Mutating a minibinder against a Nonomuraea DUF3558 protein

The target is a DUF3558 domain-containing protein from Nonomuraea.

Target sequence: MTSTFPPLQDTPEVCDLLSASLTSRLAPKSESEPGVAKDGYGAKRKDCRWDQKGYHMKNGYNQSRSISLKVNVWPDNDSARDDAESMWRSMRDQSGQTKGDPYFTEHGEIREVGDLGDGAYAIYNEHTERRTAMAWILVVRGNTTIDIHFHGTDNKGREILSDKNSRPVPEKELLQGAEEIARETLKNLTG

Starting binder sequence: NDKKEKLLEIIEEIEDVYGLDDDEDRRAFKDEILKNIQEVEEEYGGDDDDDFKLIISALKFLASFGYNKFIVEEYVSQIKELLE

Backbone model:
């Protein structure tokens, strides 16, 4: 694979890749938690999570959001591409299904995200009964894969085991947020 | 009661998995934990017990191992309230 992105030699400080301005807007009242650095499958891997520490009242809903950002640095561009193709194949296998198990009940259509690294695809997953949703975006950039989950829950009351008066987070909101996370990550990665 | 005890065991297993440091390690337990939930569902699912059905649904949801700590804690707390 040919790329204009300079290769990375090691994982960055992943929690530093997103500004407080972005994370406070997408996951209000969240705190960053760096993951343990790992070596696996020939990649150096590190992640960060921004988990909301409680509900945030917005538009009549108690909302909760979380961000998961993983950066995998591979020995070469071909290895990163292979990882991305594997993950994108998984997204394609899910795409458009309206029945999985009863707790992942809706899968959106896989979509390419243009002008993002050397390639990117995203999918929206919804658990309609639990009013939760997740945007998953996977980006390849040179010898690096960037794996993003942006999770959301909107609850109208405190009874979260039933879906009374709650709603799924809209696909547009989660996919737009995940794309913002991806673009800021790429902006802040340096070779 | 036997049903309650088995559900509490599954809750404990789920909590233990969420305690792992890496989310890929957590997700590797999905099939095993889901199988344990399904076995309890098959054994007691013939009962006309709305709380049981709701608890099983919630446990299956948690067994994807992809949710944040706040959501997991809220679900576990409310499941335990239904078991009391």

All structures and binding effects described here are computed, and none is measured.

The first mutant of the binder, Glu24Asp + Phe65Trp, is expected to enhance affinity greatly. Phe65, in a loop, has no steady partner, whereas Trp65 hydrogen bonds to target Thr105 and lies across a strand surface including Asn125, His127, Thr132 and Met134. Binder Asp24 keeps a salt bridge to target Arg45 and adds one to Lys70. The broad indole ring is the likelier source of the gain, though neither mutation is tested alone. Both carry forward as the current lead.

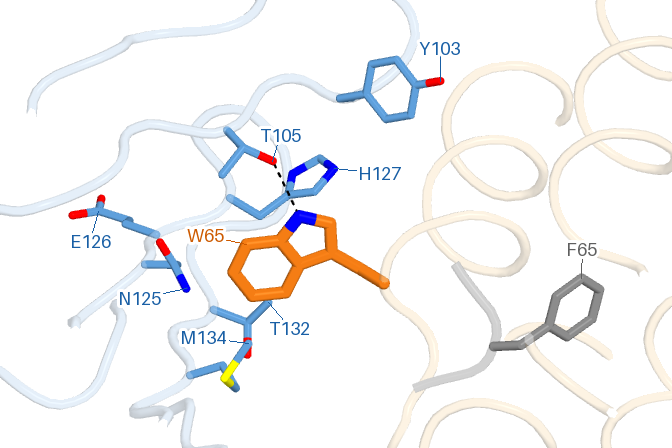
Phe65Trp, with the old side chain in gray, the new one in orange, and target residues including Thr105, His127 and Met134 in blue. Dashes in these pictures mark polar contacts in a single prediction; some don't hold up in repeat predictions, and the text doesn't count them.

Asp21Lys + Asp23Ala + Gly66Asp ranks higher than the current lead. Binder positions 21 and 23 end up only grazing the target. In the loop, Gly66 has no lasting contact, but Asp66 forms a salt bridge with target Arg49 and a backbone hydrogen bond to His151, plausibly adding an anchor beside the tryptophan. All three mutations are kept.

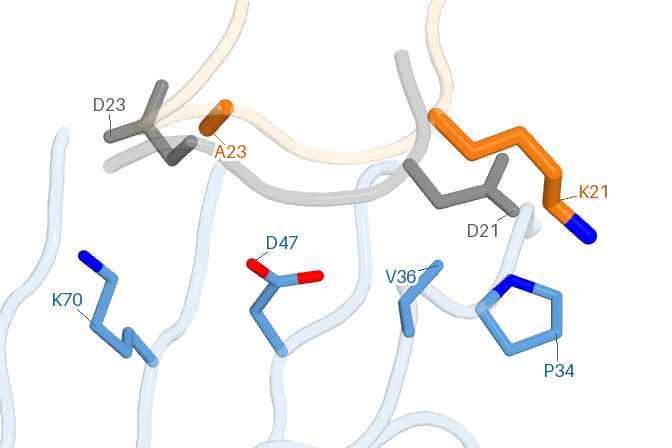
Asp21Lys + Asp23Ala near target Pro34, Val36, Asp47 and Lys70.

Phe61Ser + Tyr67Leu brings a large predicted loss. Ser61, on helix 3, hydrogen bonds to target Arg130 but gives up the ring's packing against His127 and Thr132. In the binder loop, Leu67 retains a backbone bond to target Arg49 while losing the tyrosine's hydrogen bonds to Ser64 and Thr153 and its packing around His151. Removing two aromatic rings probably leaves too much surface uncovered, and the lead is unchanged.

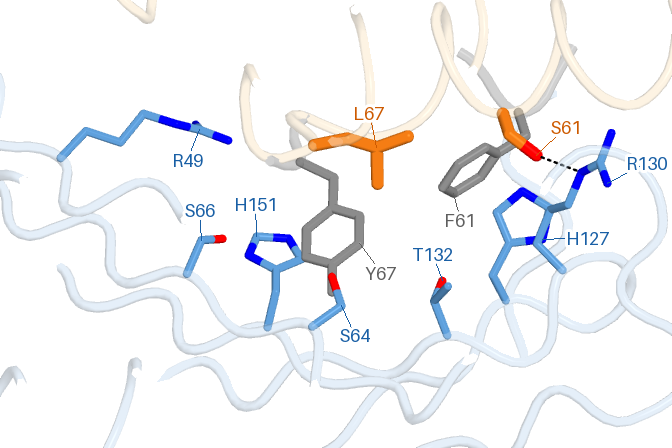
Phe61Ser + Tyr67Leu with target Ser64, His127, Arg130 and His151.

Ala58Asp + Lys60Ala + Tyr67Lys ranks far lower, and the complex cannot be modelled reliably. In the lead, Ala58 lies near target Leu161, and binder Lys60 pairs with target Asp101. The mutant would put a charge beside that leucine, remove the salt bridge and replace the loop's tyrosine ring, any of which could be costly.

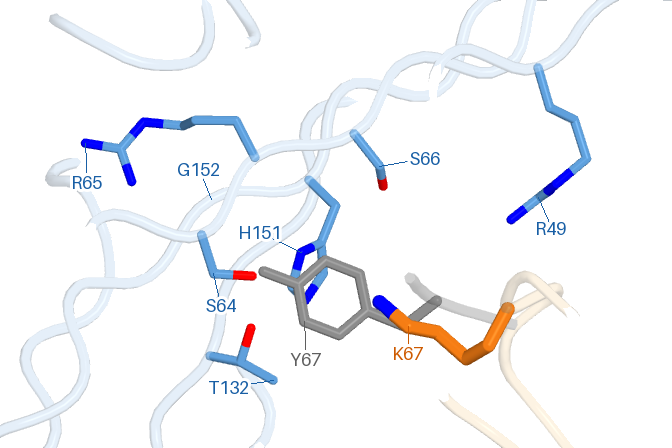
Tyr67Lys with target Arg49, Ser64, Ser66 and His151.

Trp65Tyr + Asn68Tyr is expected to reduce affinity sharply. Tyr68 reaches more of the target than the asparagine does, adding Ser64, Ser66 and His151. Binder Tyr65, however, touches only target Phe104 and His151, vacating most of the tryptophan's site. A smaller aromatic seems unable to span this patch, and new contacts nearby apparently do not compensate.

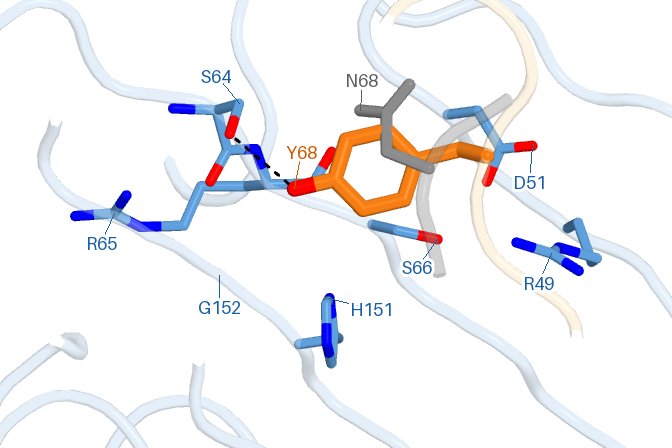
Asn68Tyr beside target Asp51, Ser64, Arg65 and Ser66.

With Phe61Thr + Asn68Pro, the result is a predicted gain. Thr61 loses the phenylalanine's contact with target Thr132 but still rests against His127 and Arg130, and now hydrogen bonds to both, where the earlier serine reaches only Arg130. Binder Pro68 trades a hydrogen bond to the backbone of target Arg65 for packing against Ser66, and may stiffen the loop. Their contributions cannot be separated, and both join the current lead.

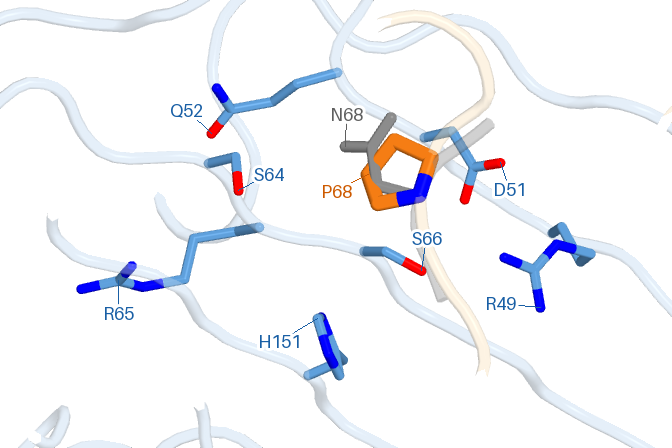
Asn68Pro beside target Asp51, Arg65 and Ser66.

Gln38Met + Lys69Arg + Phe70Gly ranks lower. Met38 settles against target Pro102. Binder Arg69 gains salt bridges to target Glu33 and Asp51, but also approaches the positive Arg49 and Lys53. On helix 4, Gly70 loses nearly all the phenylalanine's packing along target Gln52 to Tyr55 and Ser64. That loss, with glycine's poor helix propensity, may outweigh the new pairings.

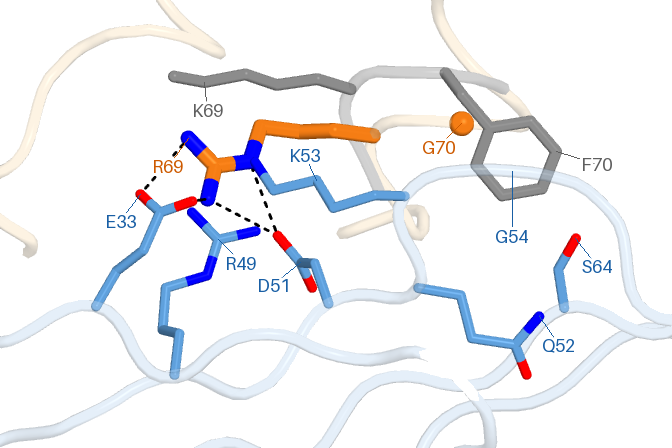
Lys69Arg + Phe70Gly with target Glu33, Arg49, Asp51 and Lys53.

A large predicted loss follows from Glu74Trp + Gln78Met + Ile79Asp, which has no dependable placement on the target. In the lead, these helix 4 positions hold the target loop from Arg158 to Leu161. Methionine cannot reproduce the hydrogen bonds from binder Gln78 to that loop's backbone, and Asp79 would press a charge against target Leu161. Both are plausible causes, as is the added bulk facing target Ile160.

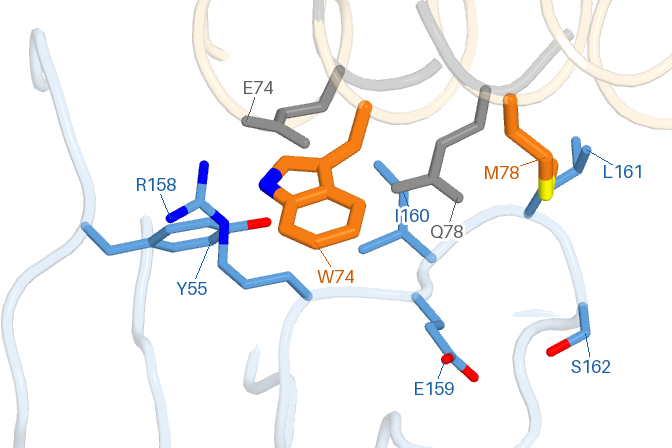
Glu74Trp + Gln78Met laid onto the earlier pose, with target Tyr55 and Arg158 to Ser162.

Asp22Phe + Tyr67Leu + Leu82Phe is expected to reduce affinity greatly. Phe22 lies along target Val36 to Lys38 but cannot form the aspartate's salt bridge to Lys38. Binder Leu67 keeps target His151 and loses Thr132, while binder Phe82 only brushes target Leu161, against which the leucine sits well. Each mutation gives up something, so the blame may be shared.

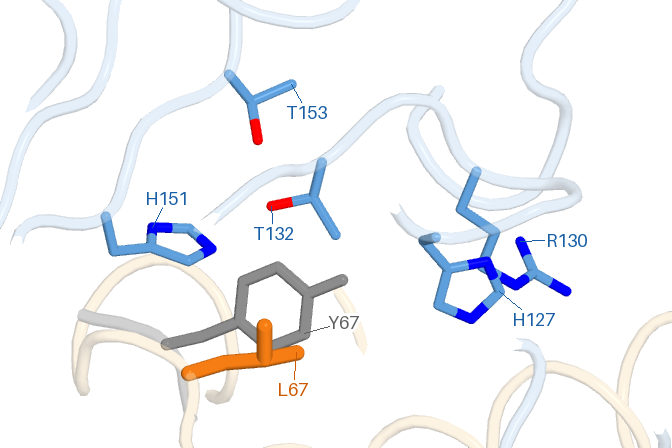
Tyr67Leu with target Thr132, His151 and Thr153.

Asp22Glu + Ile79Leu ranks far below the current lead. Glu22 still touches target Val36 but loses the salt bridge to Lys38, which picks up binder Asp25. Leu79 meets target Leu161 as the isoleucine does, while binder Glu74 slips off target Ile160. Side-chain length and branching may matter here, but these modest shifts do not explain so large a drop.

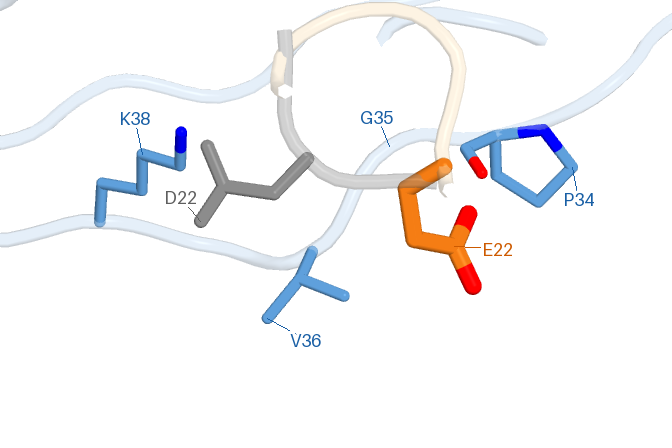
Asp22Glu near target Pro34, Gly35, Val36 and Lys38.

For Ala58Val + Thr61Phe, the prediction is a loss. Val58, like the alanine, hardly reaches the target. Phe61 regains target Thr132 but forfeits the hydrogen bonds to His127 and Arg130, and binder Lys60 and Ser64 lose contacts with the target loop from Asp101 to Phe104. This suggests that threonine suits these polar partners better than a ring does.

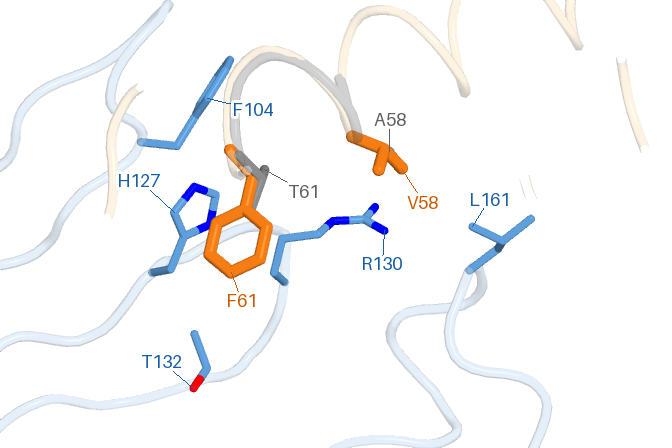
Ala58Val + Thr61Phe with target His127, Arg130, Thr132 and Leu161.

Ile71Met + Glu74Ile is expected to reduce affinity substantially, and the binder adopts a different pose. Position 71 moves from target Tyr55 and Ser64 to Thr132 and His151, and position 74 leaves target Ile160 for Asp51. These new contacts reflect a displaced helix 4, so they say little about fit at the original site.

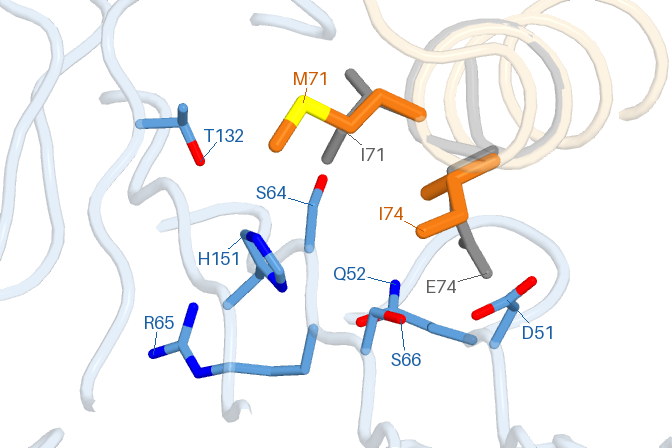
Ile71Met + Glu74Ile, with the old binder laid onto the new pose, near target Asp51, Thr132 and His151.

Thr61Phe + Ile71Met ranks lower than the current lead. Phe61 again lacks the threonine's hydrogen bonds, and binder Lys60 again loses packing against target Asp101 and Phe104. The new methionine leaves target Tyr55 and Ser64 for Ile160. The repeated pattern supports threonine at position 61, although both reversions come with another mutation.

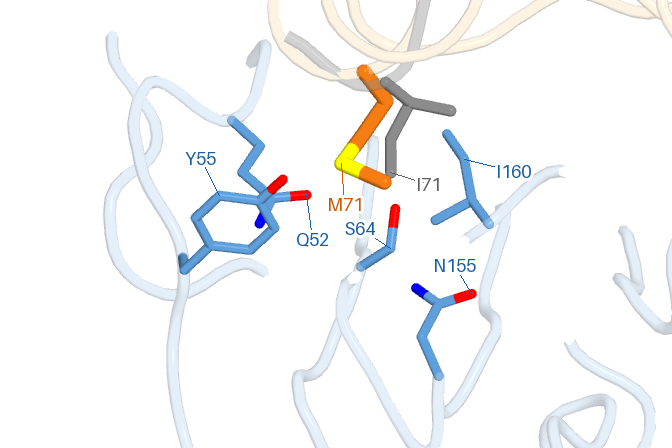
Ile71Met among target Tyr55, Ser64 and Ile160.

Arg27Glu + Ile71Met gives a large predicted loss. Neither residue at position 27 holds a steady contact, so the interface does not reveal that mutation's part. Met71 now touches target Ser64 and Thr153, while binder Asp22 and Glu74 lose their packing against target Val36 and Ile160, respectively. Methionine lands differently in each mutant and always loses target Tyr55, hinting that the more rigid, branched isoleucine seats this helix better.

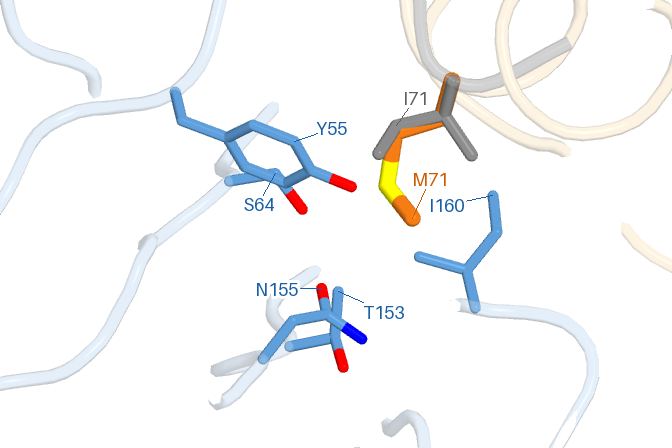
Ile71Met with target Tyr55, Ser64 and Thr153.

Asp22Ser + Glu41Ile + Phe70Ile ranks much lower. Ile41 removes a negative charge near target Asp101, which ought to help. However, binder Ser22 loses the salt bridge to target Lys38, and binder Ile70 covers only target Gly54 and Tyr55, releasing Gln52, Lys53 and Ser64. Any relief from repulsion appears too small to offset these changes.

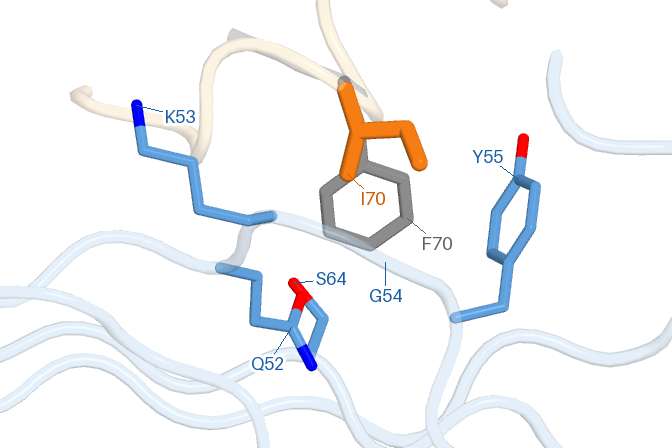
Phe70Ile against target Gln52 to Tyr55 and Ser64.

Lys21Leu + Trp65Gly is expected to reduce affinity severely, and no trustworthy bound structure emerges. Lys21 is peripheral in the lead, whereas Trp65 covers a wide patch of target strands and hydrogen bonds to the backbone of target Tyr103. Removing the indole is the more likely cause.

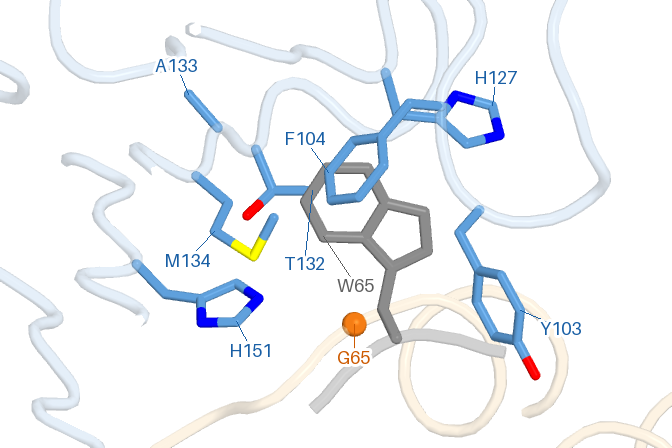
Trp65Gly with target Tyr103, His127, Thr132 and His151.

Lys60Arg + Trp65Glu + Asp66Trp produces a large predicted loss, with the binder's position left uncertain. Arg60 preserves a positive charge, but Glu65 puts an acid in the tryptophan's site, and Trp66 cannot form the salt bridge to target Arg49. A tryptophan one position along does not appear to replace the original.

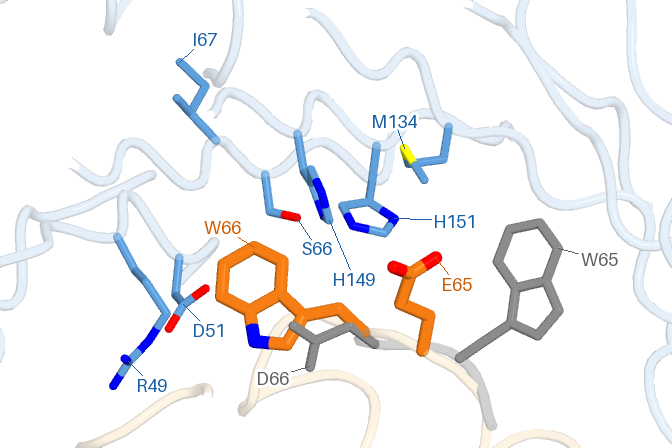
Trp65Glu + Asp66Trp with target Arg49, Asp51, Met134 and His151.

The best design overall carries Asp21Lys + Asp23Ala + Glu24Asp + Phe61Thr + Phe65Trp + Gly66Asp + Asn68Pro. It ranks far higher than the starting binder, and its interface is predicted with confidence.

Final binder sequence: NDKKEKLLEIIEEIEDVYGLKDADDRRAFKDEILKNIQEVEEEYGGDDDDDFKLIISALKTLASWDYPKFIVEEYVSQIKELLE

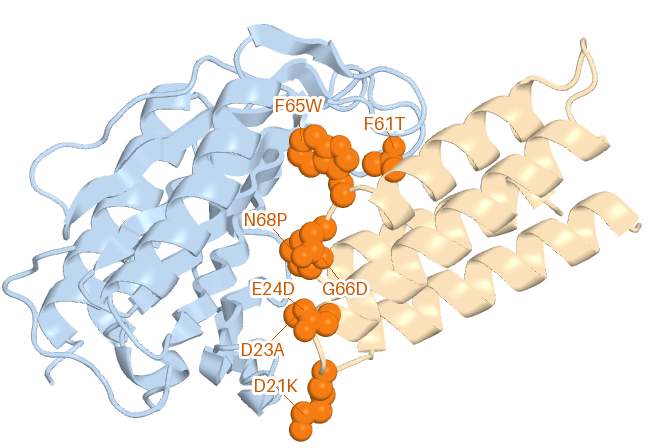
The final complex, with the target in pale blue, the binder in pale orange and the mutated side chains as orange spheres.

The predictions favor a binder whose central loop lays aromatic rings across the target's strands: tryptophan at 65, over target His127 and Thr132, and tyrosine at 67, against target His151. Around these, they favor aspartate at 66 for target Arg49, proline at 68, and threonine at 61 to hydrogen bond with target His127 and Arg130. On helix 4, the preferred design sets Phe70 and Ile71 against target Tyr55 and Ser64. Binder Tyr75, Ile79 and Leu82 gather around target Leu161, and binder Gln78 bonds to that loop's backbone. Complementary charges complete the interface, with binder Asp22 and Asp24 facing target Lys38, and binder Lys60 facing target Asp101.

Because every mutant combines changes, these preferences are inferences. The predictions argue against shrinking the aromatics at binder positions 65, 67 and 70, placing an acid beside target Leu161, or using methionine at binder position 71. They also disfavor replacing binder Asp22, even with another acidic residue.